Designing a minibinder against a bacterial metallo-beta-lactamase domain protein

This site poses a problem in two kinds of chemistry. It offers a broad sheet of aromatic and aliphatic side chains, bordered by polar loops and a strand edge whose backbone can form hydrogen bonds. A binder has to cover the greasy surface while compensating the polar groups from which it displaces water.

The target is a bacterial metallo-beta-lactamase domain-containing protein: MPNVSEGIAYQGEETLTVGPFRIQFMKTIHPVPCYAMRFEEINTGKVFVFGADSAYLPAFVPFVKEADLFLADTNLFNGNEGHPAHMTAAEVGSIAEAGEVKGLVLTHLPQKGDLNVLLEQARAAAPSVAVSLAAKHRIITI

The starting design is a 63-residue minibinder: LTERERERTRIAEIVTVRFPRGDGTSVLMTLTLYESKETGRLADVQIPIRDGDPPYEDLFRFQ

Backbone model:
Amino acid sequence: MPNVSEGIAYQGEETLTVGPFRIQFMKTIHPVPCYAMRFEEINTGKVFVFGADSAYLPAFVPFVKEADLFLADTNLFNGNEGHPAHMTAAEVGSIAEAGEVKGLVLTHLPQKGDLNVLLEQARAAAPSVAVSLAAKHRIITI
Amino acid sequence: LTERERERTRIAEIVTVRFPRGDGTSVLMTLTLYESKETGRLADVQIPIRDGDPPYEDLFRFQ
Repeated sequence: MPNVSEGIAYQGEETLTVGPFRIQFMKTIHPVPCYAMRFEEINTGKVFVFGADSAYLPAFVPFVKEADLFLADTNLFNGNEGHPAHMTAAEVGSIAEAGEVKGLVLTHLPQKGDLNVLLEQARAAAPSVAVSLAAKHRIITI
Repeated sequence: LTERERERTRIAEIVTVRFPRGDGTSVLMTLTLYESKETGRLADVQIPIRDGDPPYEDLFRFQ
């Protein structure tokens, strides 16, 4: 029965409490239905946002507000703004900076090109934020 | 993941987020991010069901 219950919660835009986490959802801009998730650890108030796949949308700014960690779809180098399915380093960085997040991790990285350029482009847009690249395996303490 | 989904996907990233508490303990959340030829990217998110329990696999799937 637990798998069925979790599947039902997946479909809604409702706020959900699971174990120590309060979870909020935001529908993203993507060709298929896709949701970002904001996790608050109830005892400490620490916040992690999983951005999922998304094009840029202004609603990300309040959704990530003051998050300790934002994991963001950064599939594109600067110059490709307004893509219908993914974001550029500048778009992601601007969300993180405006949202006052503490840490930004870039995921869904471009398959070609110099990832150090991607990272510097995001850092330029988010000078107040600790920005790093995802790796195949990472443990991040927030 | 079902057996069929496992055959058609691969793990792109595994991210573990550690939420420290003031008493020296931590809560863990693990995201396993998959690439699938059929569905694009999927995410499995493992979180504890109750405060203090070990994580259970709760599957949230995204593209």

All structures here are computed predictions, and the outcomes are calculated from their interfaces rather than measured.

At the start, the binder's first strand pairs with the target's C-terminal stretch, from Lys136 to Ile142. Binder residues including Phe19, Met29, Leu31 and Val45 cover a patch formed by the target's Phe21, Phe39, Phe48 and Phe50. Each round makes one or two replacements in the best design so far and is judged against it.

Round 1 makes G22P and D58L, and the modelled interface improves greatly. Asp58, on the binder's fourth strand, has no stable partner, whereas Leu58 rests against target Val18. Loop residue Gly22 is also unengaged, and Pro22 only grazes target Thr44. The pose shifts, bringing binder Leu42 onto target Phe50 and Ala52 and binder Arg41 onto target Pro31, at the cost of hydrogen bonds from binder Glu13 and Ile14. Swapping a carboxylate for a hydrocarbon beside a valine is a plausible benefit, but proline may also stiffen the loop, so neither gets sole credit. Both replacements are carried forward.

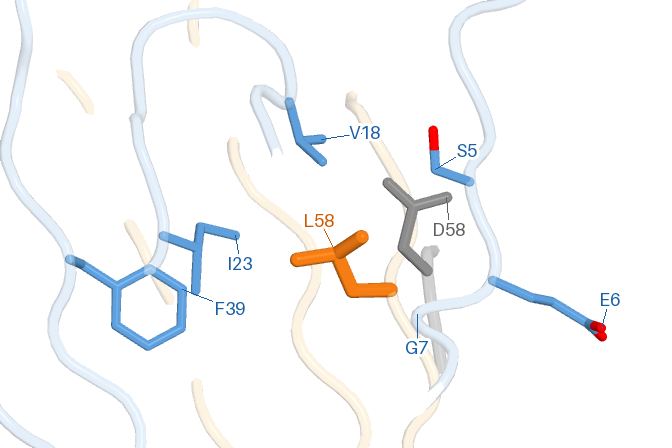
D58L, with the old side chain gray, the new one orange, and target residues including Val18, Ile23 and Phe39 blue. Each close-up shows one of several predicted models, with close polar atoms joined by dashes; the text counts only contacts that most of the models share.

Round 2 tries R18Y with G40T, and the design is far less likely to bind, by the model. Binder Arg18 pairs through its backbone with target Ile140 and Ile142 and hydrogen bonds to Thr141, while binder Gly40 brushes target His108 from a loop. The variant cannot be placed reliably on the target, so there are no new contacts to explain the result. Neither replacement is kept.

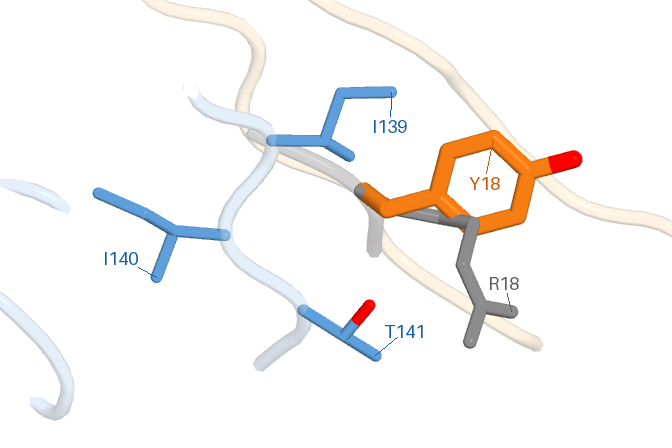
R18Y beside target Ile139, Ile140 and Thr141.

In round 3, P20Y and M29I make the modelled interface deteriorate sharply. Binder Pro20 nestles against target Thr141 and Ile142; Tyr20 gives up that fit, though its backbone hydrogen bonds to target Lys46 and Ile142. On the binder's second strand, Met29 spans target Phe21, Phe39 and Phe48, but Ile29 misses Phe48. Binder Leu42 also loses its nonpolar contacts. A long, flexible methionine may suit this aromatic cluster better than a branched isoleucine, although losing the proline could matter as much. Both replacements are dropped.

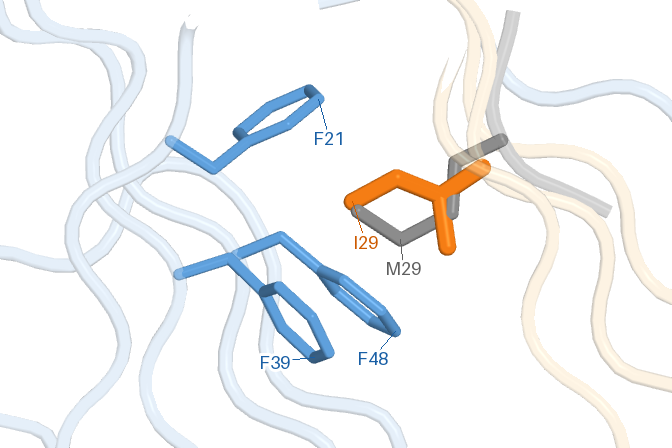
M29I with target Phe21, Phe39 and Phe48.

Round 4 combines R21N and L58F, and by the model binding becomes much less likely. Binder Arg21 forms a salt bridge with target Glu41, which a short, neutral asparagine cannot reproduce. Phenylalanine might also be too bulky where binder Leu58 meets target Val18. These remain guesses, because the variant has no trustworthy pose, and it is set aside.

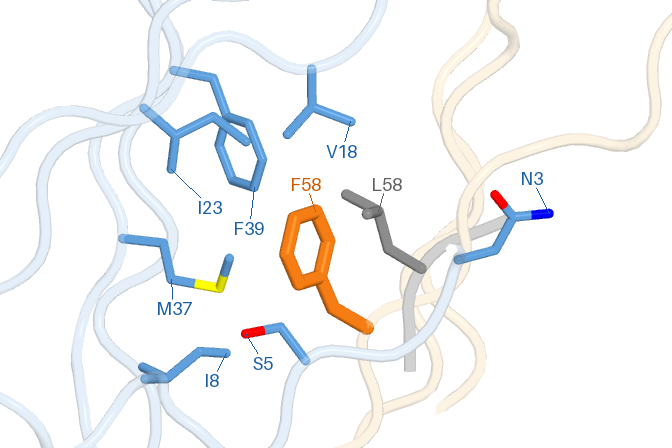
L58F among target residues including Val18, Ile23, Met37 and Phe39.

Round 5 makes T16V alone, and the modelled interface is essentially unchanged. The two side chains have similar shapes, and both lie against target Ile139. The backbone still pairs with target Ile140, although its bond to Arg138 goes, as does the contact between binder Phe19 and target Lys46. The threonine hydroxyl seems dispensable, but with no gain Thr16 stays.

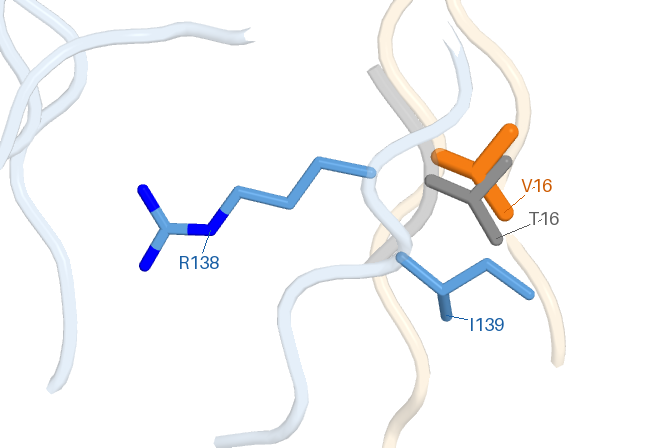
T16V next to target Arg138 and Ile139.

Round 6 introduces L42N, and the modelled interface deteriorates badly. From a binder loop, Leu42 reaches target Phe50, Ala52 and Asp53, and its backbone hydrogen bonds to Asp53. Asn42 holds none of these. Hydrogen bonds from binder Glu13 and Ile14 return, without making up the difference. Asparagine is close to leucine in size but polar, which suggests that this spot depends on nonpolar burial. Leu42 is retained.

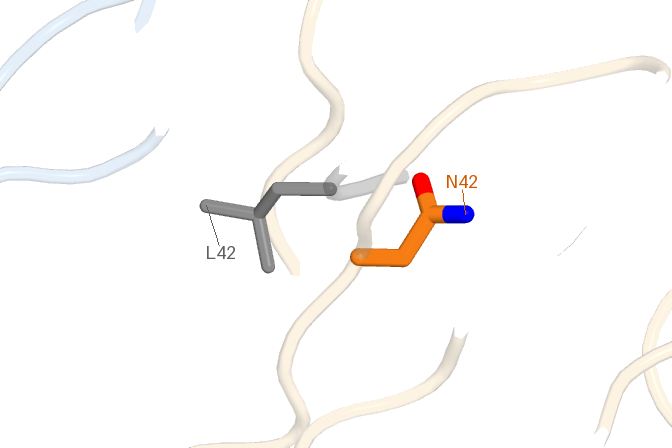
L42N, with the old binder laid onto the new pose and no target residue close enough to draw.

With F60H in round 7, the design is far less likely to bind, by the model. Phe60, on the binder's fourth strand, bridges target Phe25 and Met37, while His60 keeps only Met37. Binder Tyr56 also comes away from target Val18, though the first strand gains some contacts. The smaller, more polar imidazole is probably a poor substitute for a phenyl ring on this greasy surface, and Phe60 stays.

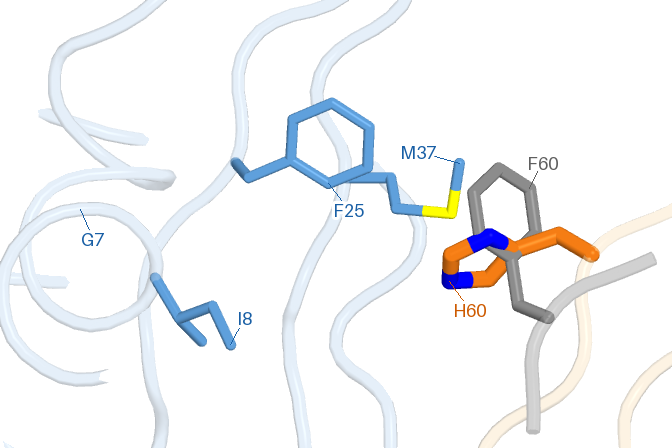
F60H with target Gly7, Ile8, Phe25 and Met37.

Round 8 tests L42R, and the modelled interface deteriorates. Arg42 finds no lasting partner in place of the leucine's contacts with target Phe50, Ala52 and Asp53, and the pose shifts. One might expect a salt bridge to Asp53, but none appears. Since both a neutral amide and a cation disengage here, the leucine's hydrophobicity is the likely anchor. The replacement is discarded.

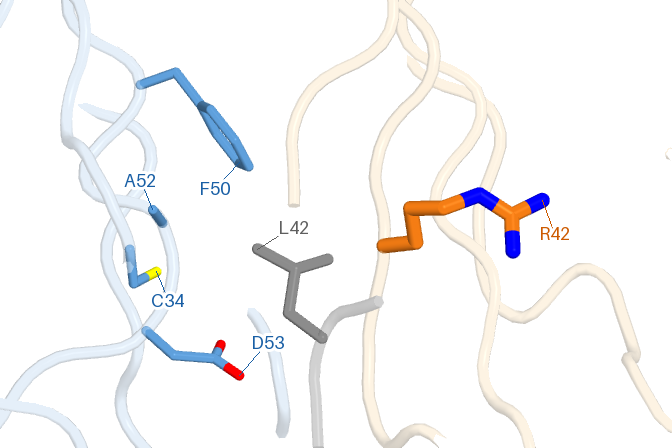
L42R near target Cys34, Phe50, Ala52 and Asp53.

Round 9 makes D51S, and the model finds the design much less likely to bind. Binder Asp51 sits in a loop against target Pro20, which the smaller Ser51 only skims. That modest difference does not explain so large a drop. The aspartate may help shape its own loop, and it stays in place.

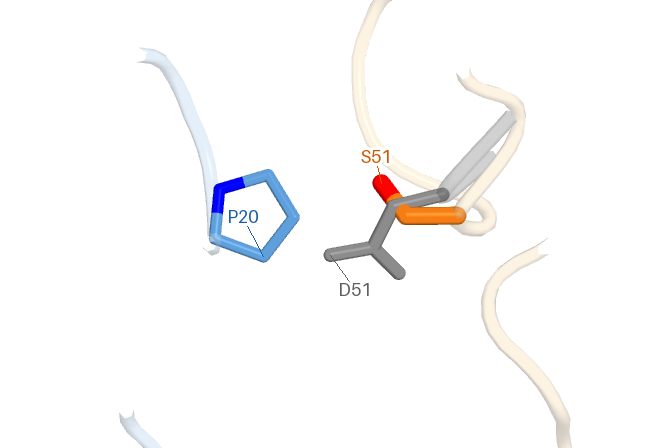
D51S beside target Pro20.

Round 10 makes R41D, and the modelled interface improves. Binder Arg41 leans on target Pro31, whereas Asp41 forms a hydrogen bond with target His30. The new carboxylate also lies near target Asp53, a pairing of like charges that would normally be unfavorable. The inference is that a short side chain making a directed polar contact is worth more in this loop than the repulsion costs. R41D joins G22P and D58L in the best design so far.

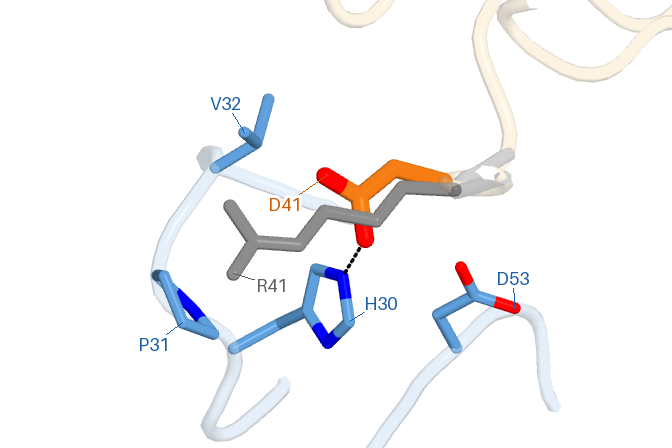
R41D with target His30, Pro31, Val32 and Asp53.

After K37R in round 11, the design is about as likely to bind as before, by the model. Neither lysine nor arginine at this binder loop position engages the target, and the positive charge is preserved. Binder Tyr56 loses touch with target Pro2 at no evident cost. Lys37 remains.

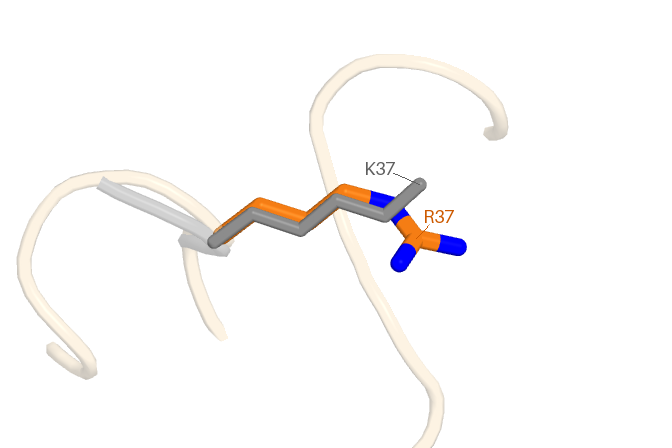
K37R, with no target residue near enough to be shown.

Round 12 pairs T2S with P55R, and the modelled interface deteriorates steeply. Binder position 2 makes no stable contact either way. Binder Pro55 makes none either, while Arg55 reaches target Met1 and Asn3. Binder Leu59 gains backbone pairing with target Ile8, but backbone hydrogen bonds from binder Ile14, Thr16 and Gly40 disappear. Perhaps the proline holds a useful loop shape, though its effect cannot be separated from that of T2S. Neither replacement is adopted.

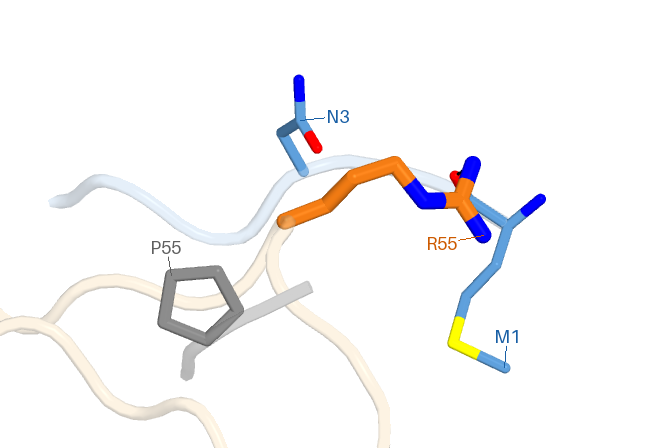
P55R near target Met1 and Asn3, with the old binder laid onto the new pose.

Round 13 brings L31A and R61K, leaving the design less likely to bind, by the model. On the binder's second strand, Leu31 covers target Phe48 and Phe50, and Ala31 reaches neither. Binder position 61 goes from no regular contact to a light touch on target Tyr10. A gap over the aromatic patch is the more natural explanation, although L31A is not tested alone. Both replacements are left behind.

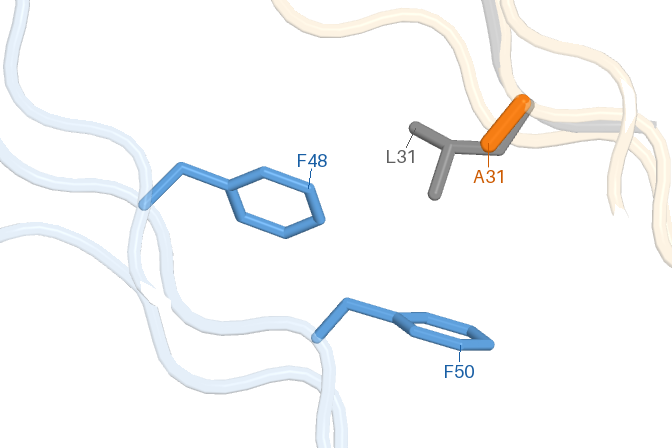
L31A over target Phe48 and Phe50.

Round 14 tries R18T, and the modelled interface holds level. Binder Thr18 keeps the backbone pairing with target Ile140 and Ile142 and still lies against Thr141, though without the arginine's hydrogen bond to it. Binder Ile14 gains a backbone bond to target Arg138. Threonine suits strands, and the useful contacts here appear to come mostly from the backbone. Arg18 is kept.

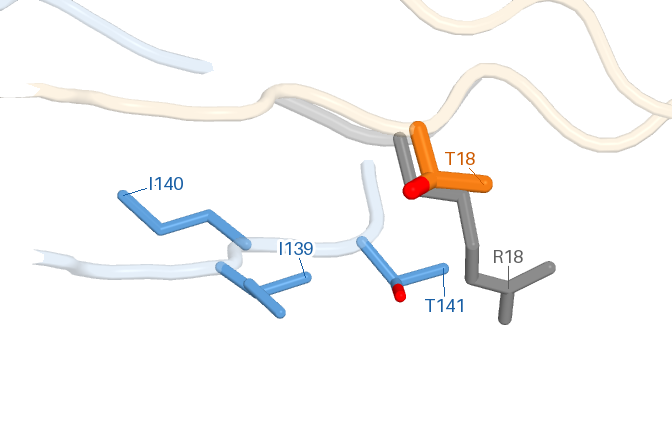
R18T alongside target Ile139, Ile140 and Thr141.

In round 15 the replacements are F19V and D51N, and the modelled interface deteriorates. Binder Phe19 extends from the first strand to target Phe21 and Phe48. Val19 still meets target Glu41, Lys46 and Ile142 and adds Thr44, but falls short of both rings. Meanwhile, binder Asn51 loses the aspartate's contact with target Pro20. Either loss could be responsible, especially as position 51 has already proved sensitive, and neither replacement is kept.

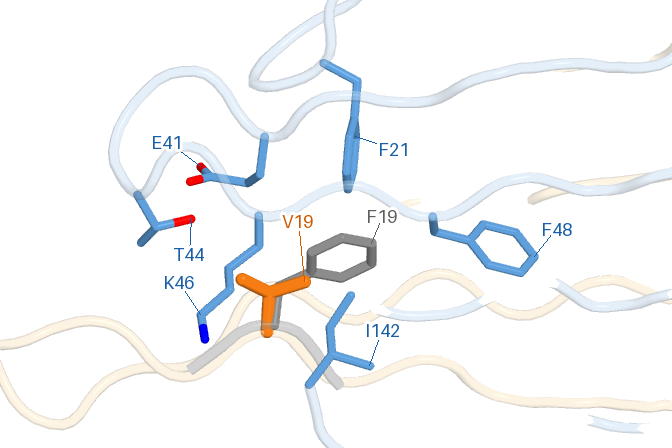
F19V among target Phe21, Glu41, Thr44, Lys46, Phe48 and Ile142.

Round 16 makes A12E and L59V, and binding is far less likely, by the model. Binder Ala12 has only a glancing contact with target Lys136, while Glu12 settles against target His108. Binder position 59 stays at the fringe of the target's N-terminus with either side chain. Elsewhere, binder Ile49 leaves target Pro20 and binder Tyr56 leaves target Val18. The contacts at the replaced positions explain little, so these indirect nonpolar losses may matter more. The pair is discarded.

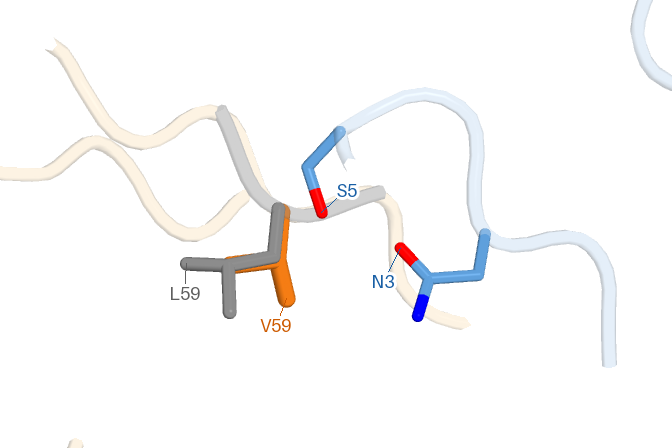
L59V near target Asn3 and Ser5.

Round 17 combines R18K and R61F, with no appreciable change in the modelled interface. Like threonine, binder Lys18 preserves the pairing with target Ile140 and Ile142 and the contact with Thr141, minus its hydrogen bond. Binder Phe61 engages the target no more than Arg61 does, so the added ring presumably has nothing to contribute. The best design so far stands.

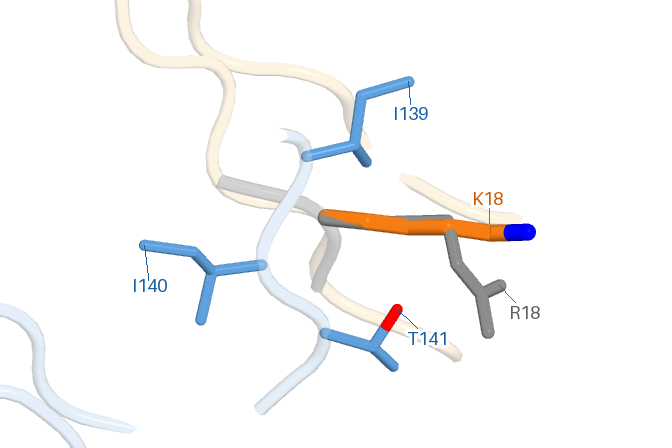
R18K beside target Ile139, Ile140 and Thr141.

Round 18 tests P22G with E57Y, and the design is less likely to bind, by the model. Restoring binder Gly22 removes a faint contact with target Thr44. Binder Glu57 hardly reaches target Asn3, whereas Tyr57 lies against target Val4 and pairs with the backbone of Ser5 and Glu6. Despite this and other added contacts, hydrogen bonds are lost between binder Ile14 and target His137, and between binder Gly40 and target His108. The result fits a stiffening role for Pro22, but Tyr57 could equally be responsible. Neither replacement is kept.

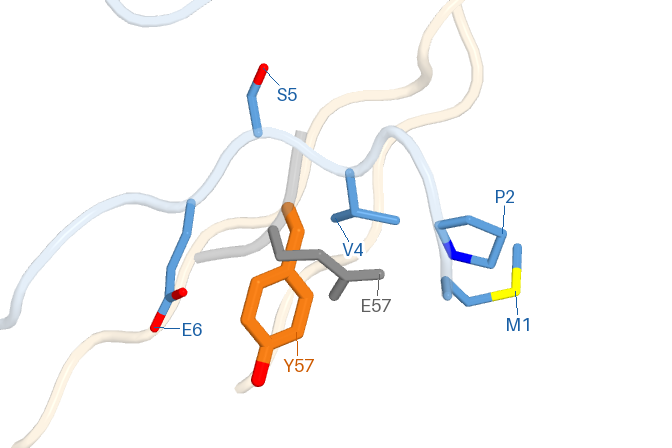
E57Y with target Met1, Pro2, Val4, Ser5 and Glu6.

The overall best design carries G22P, D58L and R41D. Its interface is predicted with confidence, and by the model it is far more likely to bind than the starting design.

Its sequence is: LTERERERTRIAEIVTVRFPRPDGTSVLMTLTLYESKETGDLADVQIPIRDGDPPYELLFRFQ

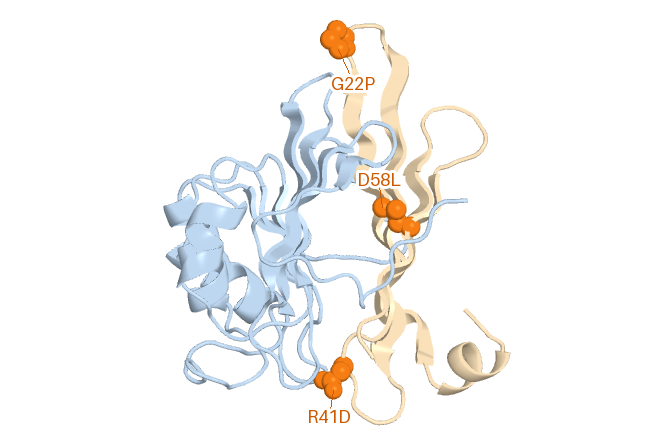
The whole final complex, with the target pale blue, the binder pale orange, and the side chains from G22P, R41D and D58L as orange spheres.

For this target, the predictions favor a binder that pairs with the C-terminal strand and covers the adjoining sheet with sizeable nonpolar side chains. Binder positions 16 and 18 supply backbone hydrogen bonds and allow some freedom, with valine tolerated at 16 and threonine or lysine at 18. Binder Phe19, Met29 and Leu31 cover the target's phenylalanine cluster, and Leu58 meets target Val18, although the evidence for each comes from paired replacements. The clearest nonpolar preferences are for leucine at binder position 42, against target Phe50 and Ala52, and phenylalanine at 60, against target Phe25 and Met37.

Around the rim, the predictions favor aspartate at binder position 41, facing target His30, and at 51, beside target Pro20. With less certainty, they also favor keeping binder Pro22, Pro55 and the salt bridge from Arg21 to target Glu41. They argue against polar residues at binder positions 42 and 60, against shortening the side chains over the aromatic patch, and against gaining contacts with the target's N-terminus at the expense of existing backbone hydrogen bonds.